A tyrosine on a strand of the target, an S1 motif domain-containing protein from Ruminococcus, stood out beside a loop rich in acidic residues. A 91-residue minibinder faced this site with its second and fourth helices. Every structure and binding effect described here was computed, not measured.

Target sequence: MGVDSTVYICISFSDDKYYMELNKENVALREIILHSKSSIFEISCFDDCLAEGEVDIRQTEGEILKLTKEQFEEVWQGYTAPCRPEWNRVKESMTIGTLLNMKQCYIYPQGIILKQNHITGLCKKIDDFSLNKIVTVKITGYDDLNMWLIAEKI

Starting binder: MEELRRAFAELERGEVSASMIFRLHALYRRERREFEYNGDPAGLAELRAVVRRILRVIKDKIERDGADSKLVRRYLPFESRFEYYFEDRLR

Predicted structure:
């Protein structure tokens, strides 16, 4: 069933660790990449680091460790905690139905990543994508885990 | 770079597939991270040139053979994320 099909993994390869949340189709929904040599991390809610689409874990290089949802969330919440106060402020000011001008930045498996200042949004439909084009969108929801506004082009 | 160029050669010889686009995109991102980490602008310039050619070959094959939604769903993320990165070079 759909509830039992979400998978959480950590892939260790060379000097990097890749924490991933995969849906029932093995598409990465969230990812954290830790670069052990540089103490730099990338996190998919803000950084352009999410896996490109369906992940075939049987053909993935490196050591794979399955995680519980709780183990993955601990890592994710740890890296997103500093941003939570601002996210709460954004939700209070950007209510459902609000119109906003946002720049189309790039495409994730979930849709178009939109940006305006420090605010990130997601438009699920990828039709008529044009890099850096500013579009008017209407807020239709929130993705609290990613701290994204969910939006539709008008 | 050697793995990316081998994969590119495979792309050139064969039909484009969703899995090949995925592999090329993943290799691009891995190489990009390595050059950033090492502070290697010459490596990034080489990577940009190679990947630009890869994306052109993918696009030509998709247009020639008829767009399949699976191929487009793999190509557009790759193209957009490549262009986003290099248009905003010193991110």
């Amino acid at each position: 069933m759909g509830v039992d099909s979400t998978v959480y993994i950590c892939i260790s390869f060379s000097d990097d660790k890749y924490y991933m949340e995969l849906n029932k189709e093995n598409v990465a929904l969230r990812e954290i990449i830790l670069h052990s040599k540089s103490s730099i991390f990338e996190i998919s809610c803000f950084d352009d680091c999410l896996a490109e689409g369906e992940v075939d874990i049987r053909q993935t290089e490196g050591e794979i460790l399955k995680l519980t949802k709780e183990q993955f969330e601990e890592v994710w919440q740890g890296y997103t905690a500093p941003c939570r106060p601002e996210w709460n402020r954004v939700k209070e000011s950007m209510t459902i139905g609000t119109l906003l001008n946002m720049k189309q930045c790039y495409i994730y498996p979930q849709g178009i990543i939109l940006k305006q200042n420090h605010i990130t949004g997601l438009c699920k439909k990828i039709d008529d994508f044009s890099l850096n084009k500013i579009v008017t969108v209407k807020i239709t929801g929130y993705d609290d885990l990613n701290m994204w506004l969910i939006a539709e082009k008008i | 770079m050697e793995e990316l160029r081998r994969a590119f050669a495979e792309l050139e010889r064969g039909e484009v597939s969703a899995s090949m686009i995925f592999r090329l995109h993943a290799l691009y991102r891995r190489e990009r991270r390595e050059f950033e980490y090492n502070g290697d602008p010459a490596g990034l310039a080489e990577l940009r040139a190679v990947v630009r050619r890869i994306l052109r070959v993918i696009k030509d094959k998709i247009e020639r053979d008829g767009a399949d939604s699976k191929l487009v769903r793999r190509y557009l993320p790759f193209e957009s994320r490549f262009e986003y990165y290099f248009e905003d070079r010193l991110r």

Each variant was built from the parent sequence, the best design so far, and compared with it.

## Variant 1

F22K, R33I, L76W and S80Y were flagged for a large predicted affinity loss. Binder F22 had rested on the target's E52–E54 loop, R33 on target Y18 and H35, and L76 and S80 against the strand carrying that tyrosine, target Y106. No reliable pose emerged, and no single mutation could be blamed.

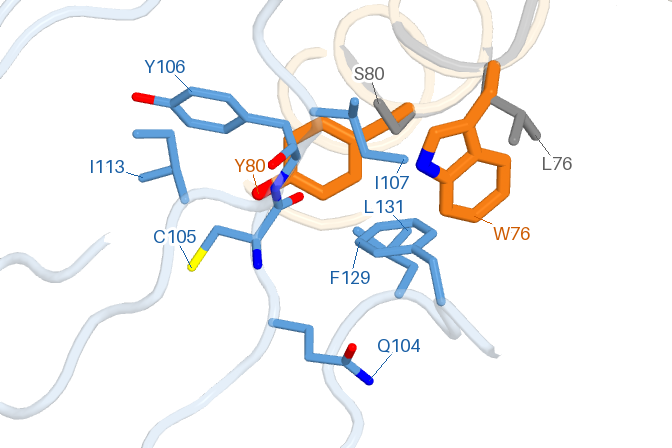
S80Y and L76W overlaid on the parent pose near target Y106 and I107, with old side chains gray, new ones orange and target residues blue. These views use one predicted model apiece and draw its polar contacts as dashes; a bond that most other predictions lack is treated as absent in the text.

## Variant 2

The S80E variant was dropped, being predicted to bind far worse. The binder's serine had nestled against target Y106 and F129 and hydrogen-bonded to the backbone of I107. With glutamate the model found no convincing placement, suggesting too little room for a longer, charged side chain.

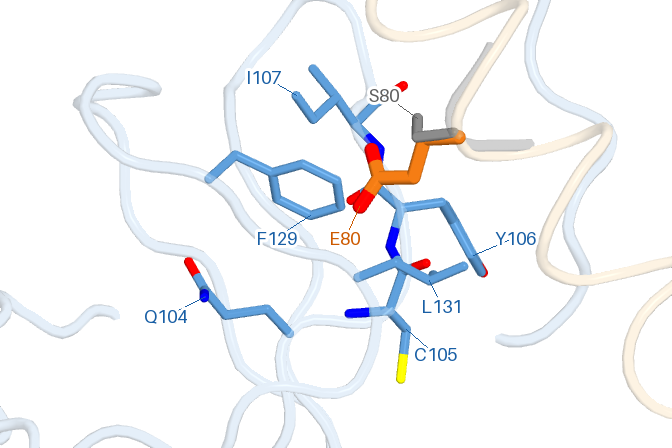
S80E overlaid on the parent pose near target Y106, I107 and F129.

## Variant 3

A26L, R33N, L76F and R81L made the binder much less sticky in the model. Binder R81 had lain against target Y106 and Y108, paired with D48 and hydrogen-bonded to the L50 backbone. Leucine could supply neither polar interaction, one possible reason the docking became uncertain.

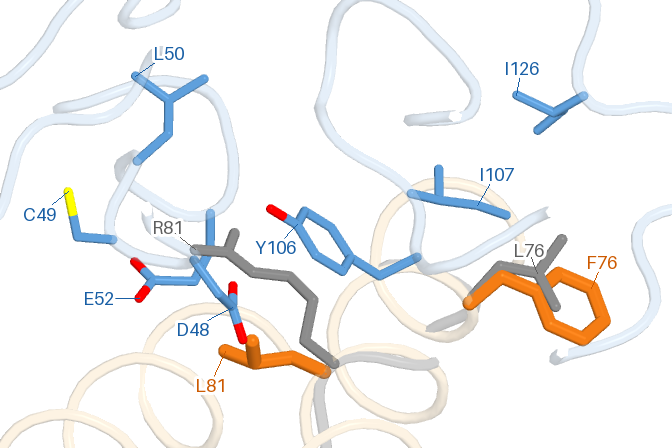
R81L and L76F overlaid on the parent pose near target D48, L50, Y106 and I107.

## Variant 4

F22G, R81F, E83Q and Y84E drew a flag for a steep fall in predicted affinity. The binder gave up the rings covering target E52–E54 and C105–Y106, along with the charge that had paired with target D48. Any of these might explain the lack of a dependable pose.

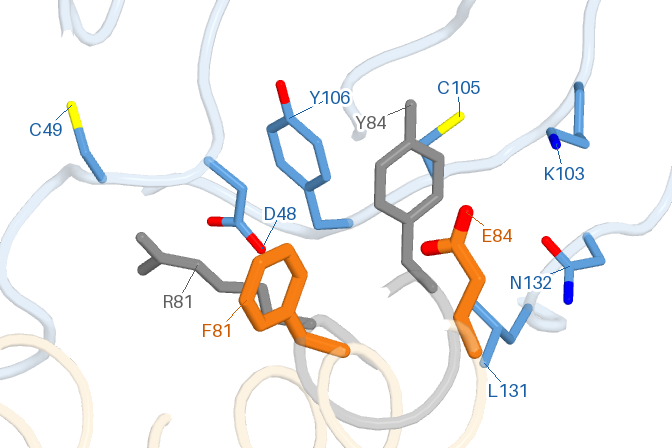
R81F and Y84E near target D48, C105 and Y106.

## Variant 5

The variant with S19Q, E83D, Y84N and D88N was a keeper, predicted to bind far better, and became the parent sequence. On helix 4, N84 still touched target Y106 and added a hydrogen bond to D48, while N88 gained one to target N132. Binder positions 19 and 83 made little contact before or after.

The pose shifted, bringing binder F22 onto target V27. The new bonds and the removal of a negative charge near an acidic site may have helped, but no mutation could be credited alone.

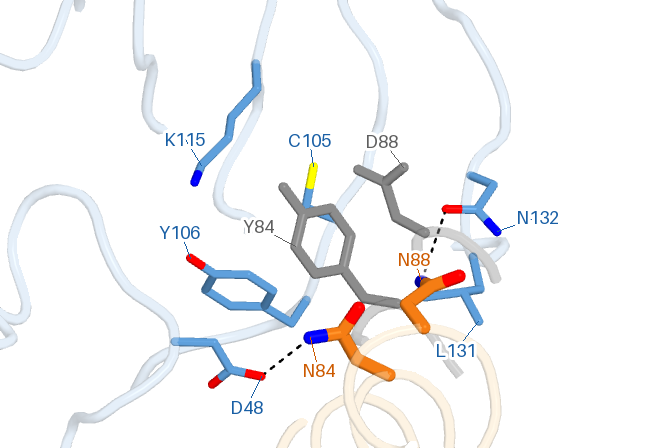
Y84N and D88N near target D48, Y106 and N132.

## Variant 6

R32Q, Y37R, S80R and E87K left the modelled binder far less sticky, without a trustworthy pose. Glutamine removed binder R32's salt bridge to target E52, and arginine probably crowded the serine's niche beside target I107.

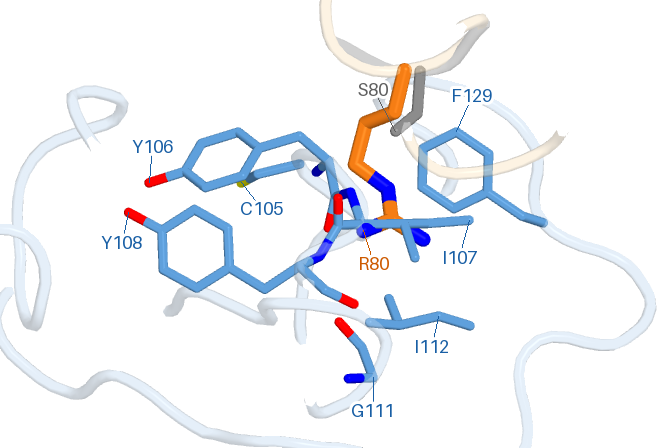
S80R overlaid on the parent pose near target Y106, I107 and F129.

## Variant 7

The flag on F22Y, A26S, V72I and D83I was a large predicted affinity loss. Only binder F22 had made substantial contact, with target V27, G53 and E54. An added hydroxyl may have fitted poorly there, but with no credible pose the cause stayed open.

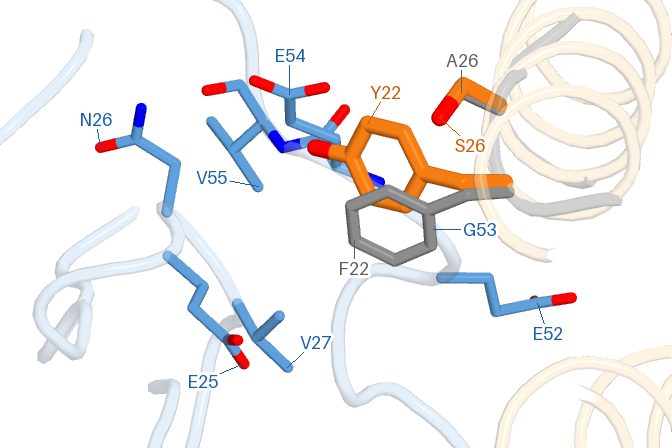
F22Y and A26S overlaid on the parent pose near target V27, G53 and E54.

## Variant 8

The Y85F variant was kept as the new parent sequence, with better predicted binding. Neither ring at this helix 4 position touched the target consistently. Binder F22 picked up target N26, and binder R81 stopped packing against target D48, but these contacts did not explain the gain.

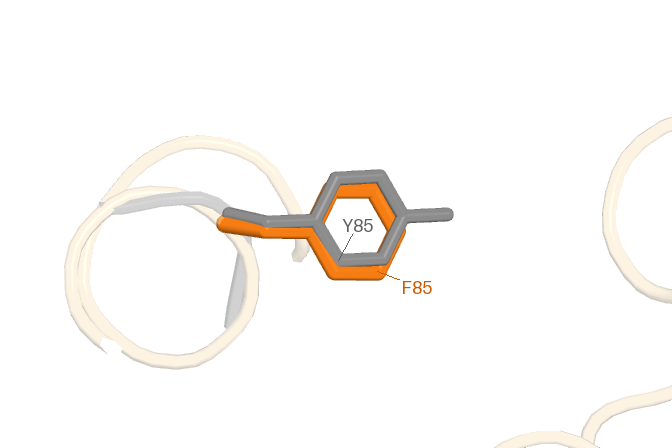
Y85F, with no target residue close enough to draw.

## Variant 9

Q19K, A26S, L76R and N84R rendered the binder much less sticky by prediction. It docked differently: binder position 19 lost a hydrogen bond to target E54, position 26 moved from target G53 and E54 to F13 and Y18, and position 76 left target I126. The binder's new R84 formed a salt bridge with target D48, evidently too little to compensate.

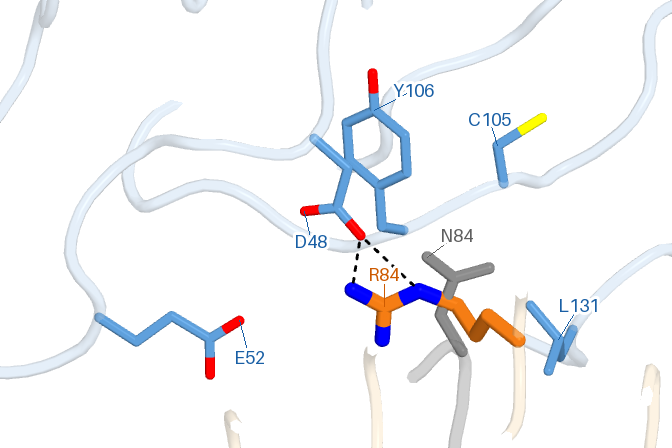
N84R near target D48, Y106 and L131.

## Variant 10

Y37K, S80K, N84M and R89N were flagged for sharply lower predicted affinity, and gave no settled pose. Binder N84 and R89 had both bonded to target D48. Methionine could not replace that hydrogen bond, nor asparagine the salt bridge, and position 80 again carried a long side chain.

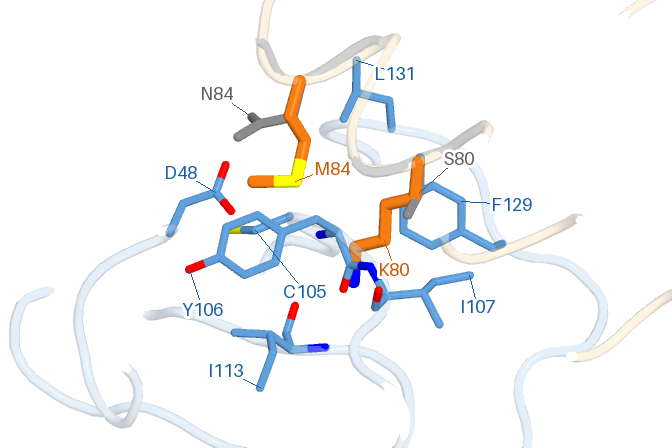
N84M and S80K overlaid on the parent pose near target D48, Y106 and I107.

## Variant 11

The variant with A26M, R29F, Y37F and R89Q was discarded, its computed binding far worse and its placement unresolved. Binder R29 had hydrogen-bonded to the backbone of target E52 and E54, which a phenyl ring cannot do. The charge at binder position 89, facing target D48, also disappeared.

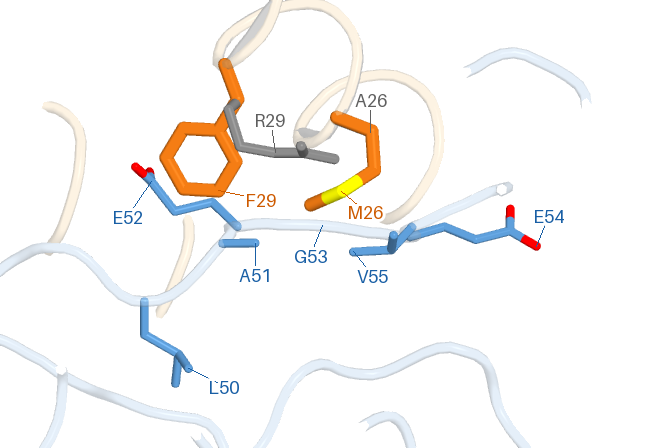
R29F and A26M overlaid on the parent pose near target E52, G53 and E54.

## Variant 12

N84Y made the binder far less sticky in the prediction. The restored tyrosine covered target C105, Y106 and L131 but lost the hydrogen bond to D48. The pose shifted, and binder F22 left target N26 and V27. In this background, the asparagine apparently supported a more favorable arrangement.

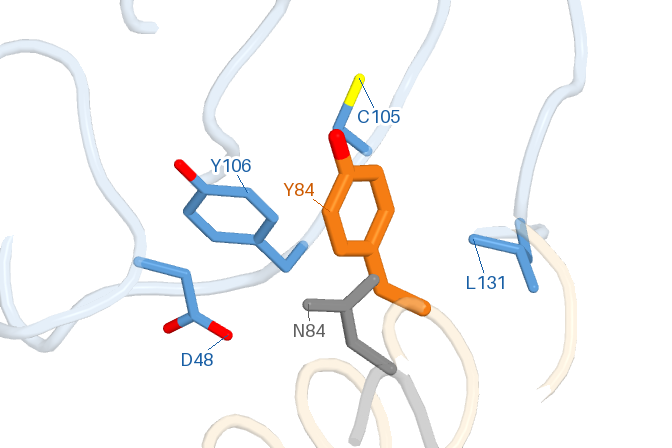
N84Y near target D48, C105, Y106 and L131.

## Variant 13

R73A, P77A, R81M and N88L were flagged for a major predicted affinity loss, with no clear docking. The new side chains could not reproduce binder R73's hydrogen bond to the target P109 backbone, N88's to target N132, or R81's salt bridges to target D48 and E52.

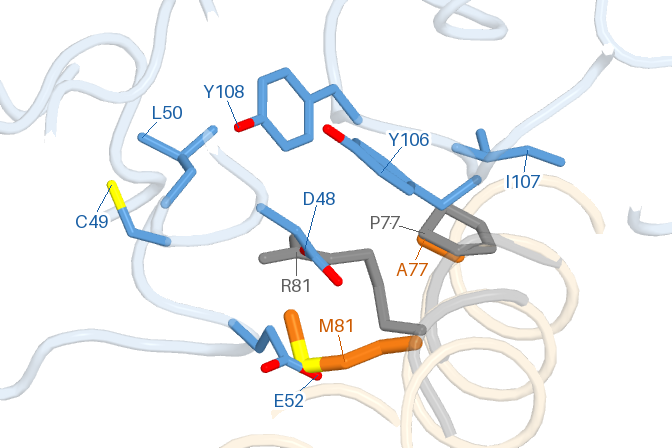
R81M and P77A overlaid on the parent pose near target D48, E52 and I107.

## Variant 14

The variant with F22N, R29Y, Y37W and P77L was set aside, expected to bind far worse. Binder F22 and R29 had both gripped the target's acidic loop, and P77 had sat against target I107. Disturbing both helices may have been why no firm pose appeared.

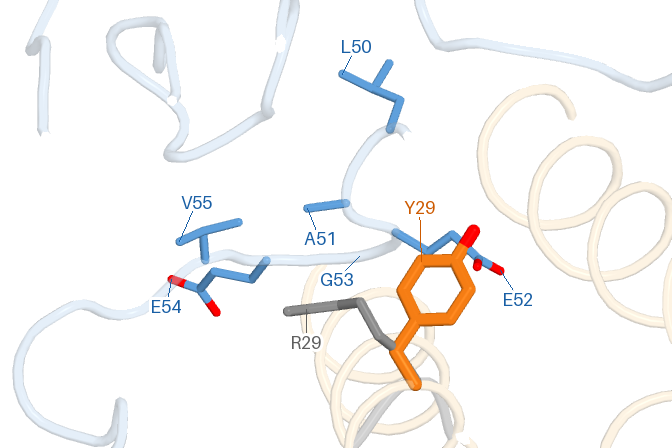
R29Y overlaid on the parent pose near target A51, E52 and E54.

## Variant 15

A18G, P77G, R81K and N84Y rendered the modelled binder stickier, and were carried forward. Binder G18 gained a backbone-to-backbone hydrogen bond with target E54, while G77 only grazed target E52 and I107. Binder K81 kept the salt bridge to target E52 and the packing on Y106 and Y108. Binder Y84 lay against target D48, C105, Y106 and L131.

Since N84Y alone had been predicted to hurt badly, its companions probably allowed a shifted pose that accommodated the ring.

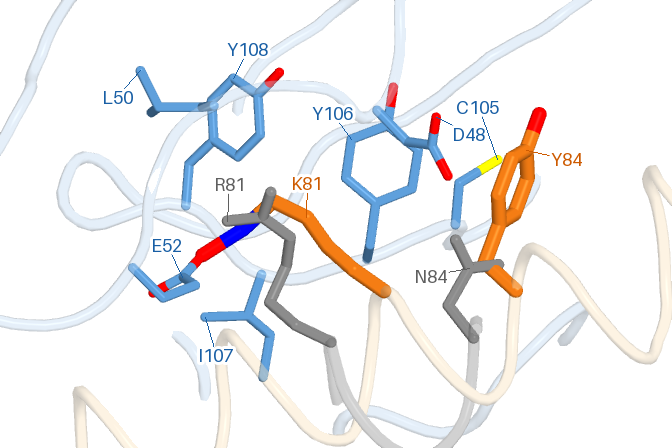
R81K and N84Y near target D48, E52, Y106 and Y108.

## What the target wants

The best design combined the mutations of variants 5, 8 and 15, with position 84 returning to tyrosine. It was predicted to bind far better than the start, through a confidently modelled interface.

Final binder: MEELRRAFAELERGEVSGQMIFRLHALYRRERREFEYNGDPAGLAELRAVVRRILRVIKDKIERDGADSKLVRRYLGFESKFDYFFENRLR

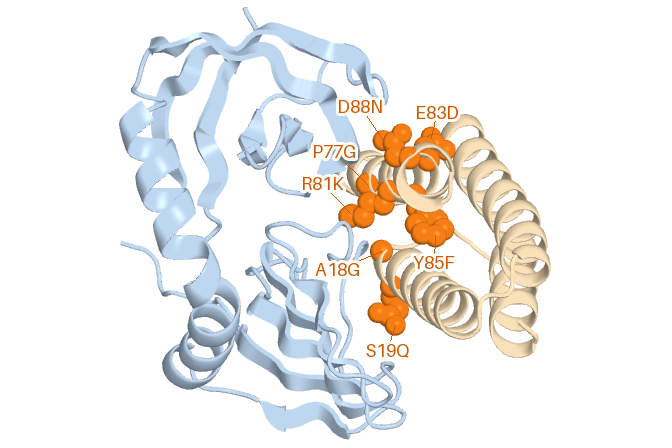
The final complex, with the target pale blue, the binder pale orange and side chains that differ from the start as orange spheres.

On binder helix 4, the predictions favored a small serine at 80 against target Y106, I107 and F129, and a long, positive side chain at 81 reaching the acidic loop. Position 84 suited asparagine or tyrosine, depending on the surrounding sequence. Phenylalanine was preferred at 85, and N88 supplied a hydrogen bond to target N132.

On helix 2, they favored keeping F22 against target G53 and E54 and R29 as a donor to the loop's backbone. Binder R32 and R89 paired with target D48, and R33 reached target D16, Y18 and H35.

The predictions argued against bulk or charge at binder position 80, nonpolar replacements at 81, aromatics at 29, and stripping positive charge from around target D48 and E52. Of these, only S80E was tested alone, so the rest remained inferences from grouped mutations.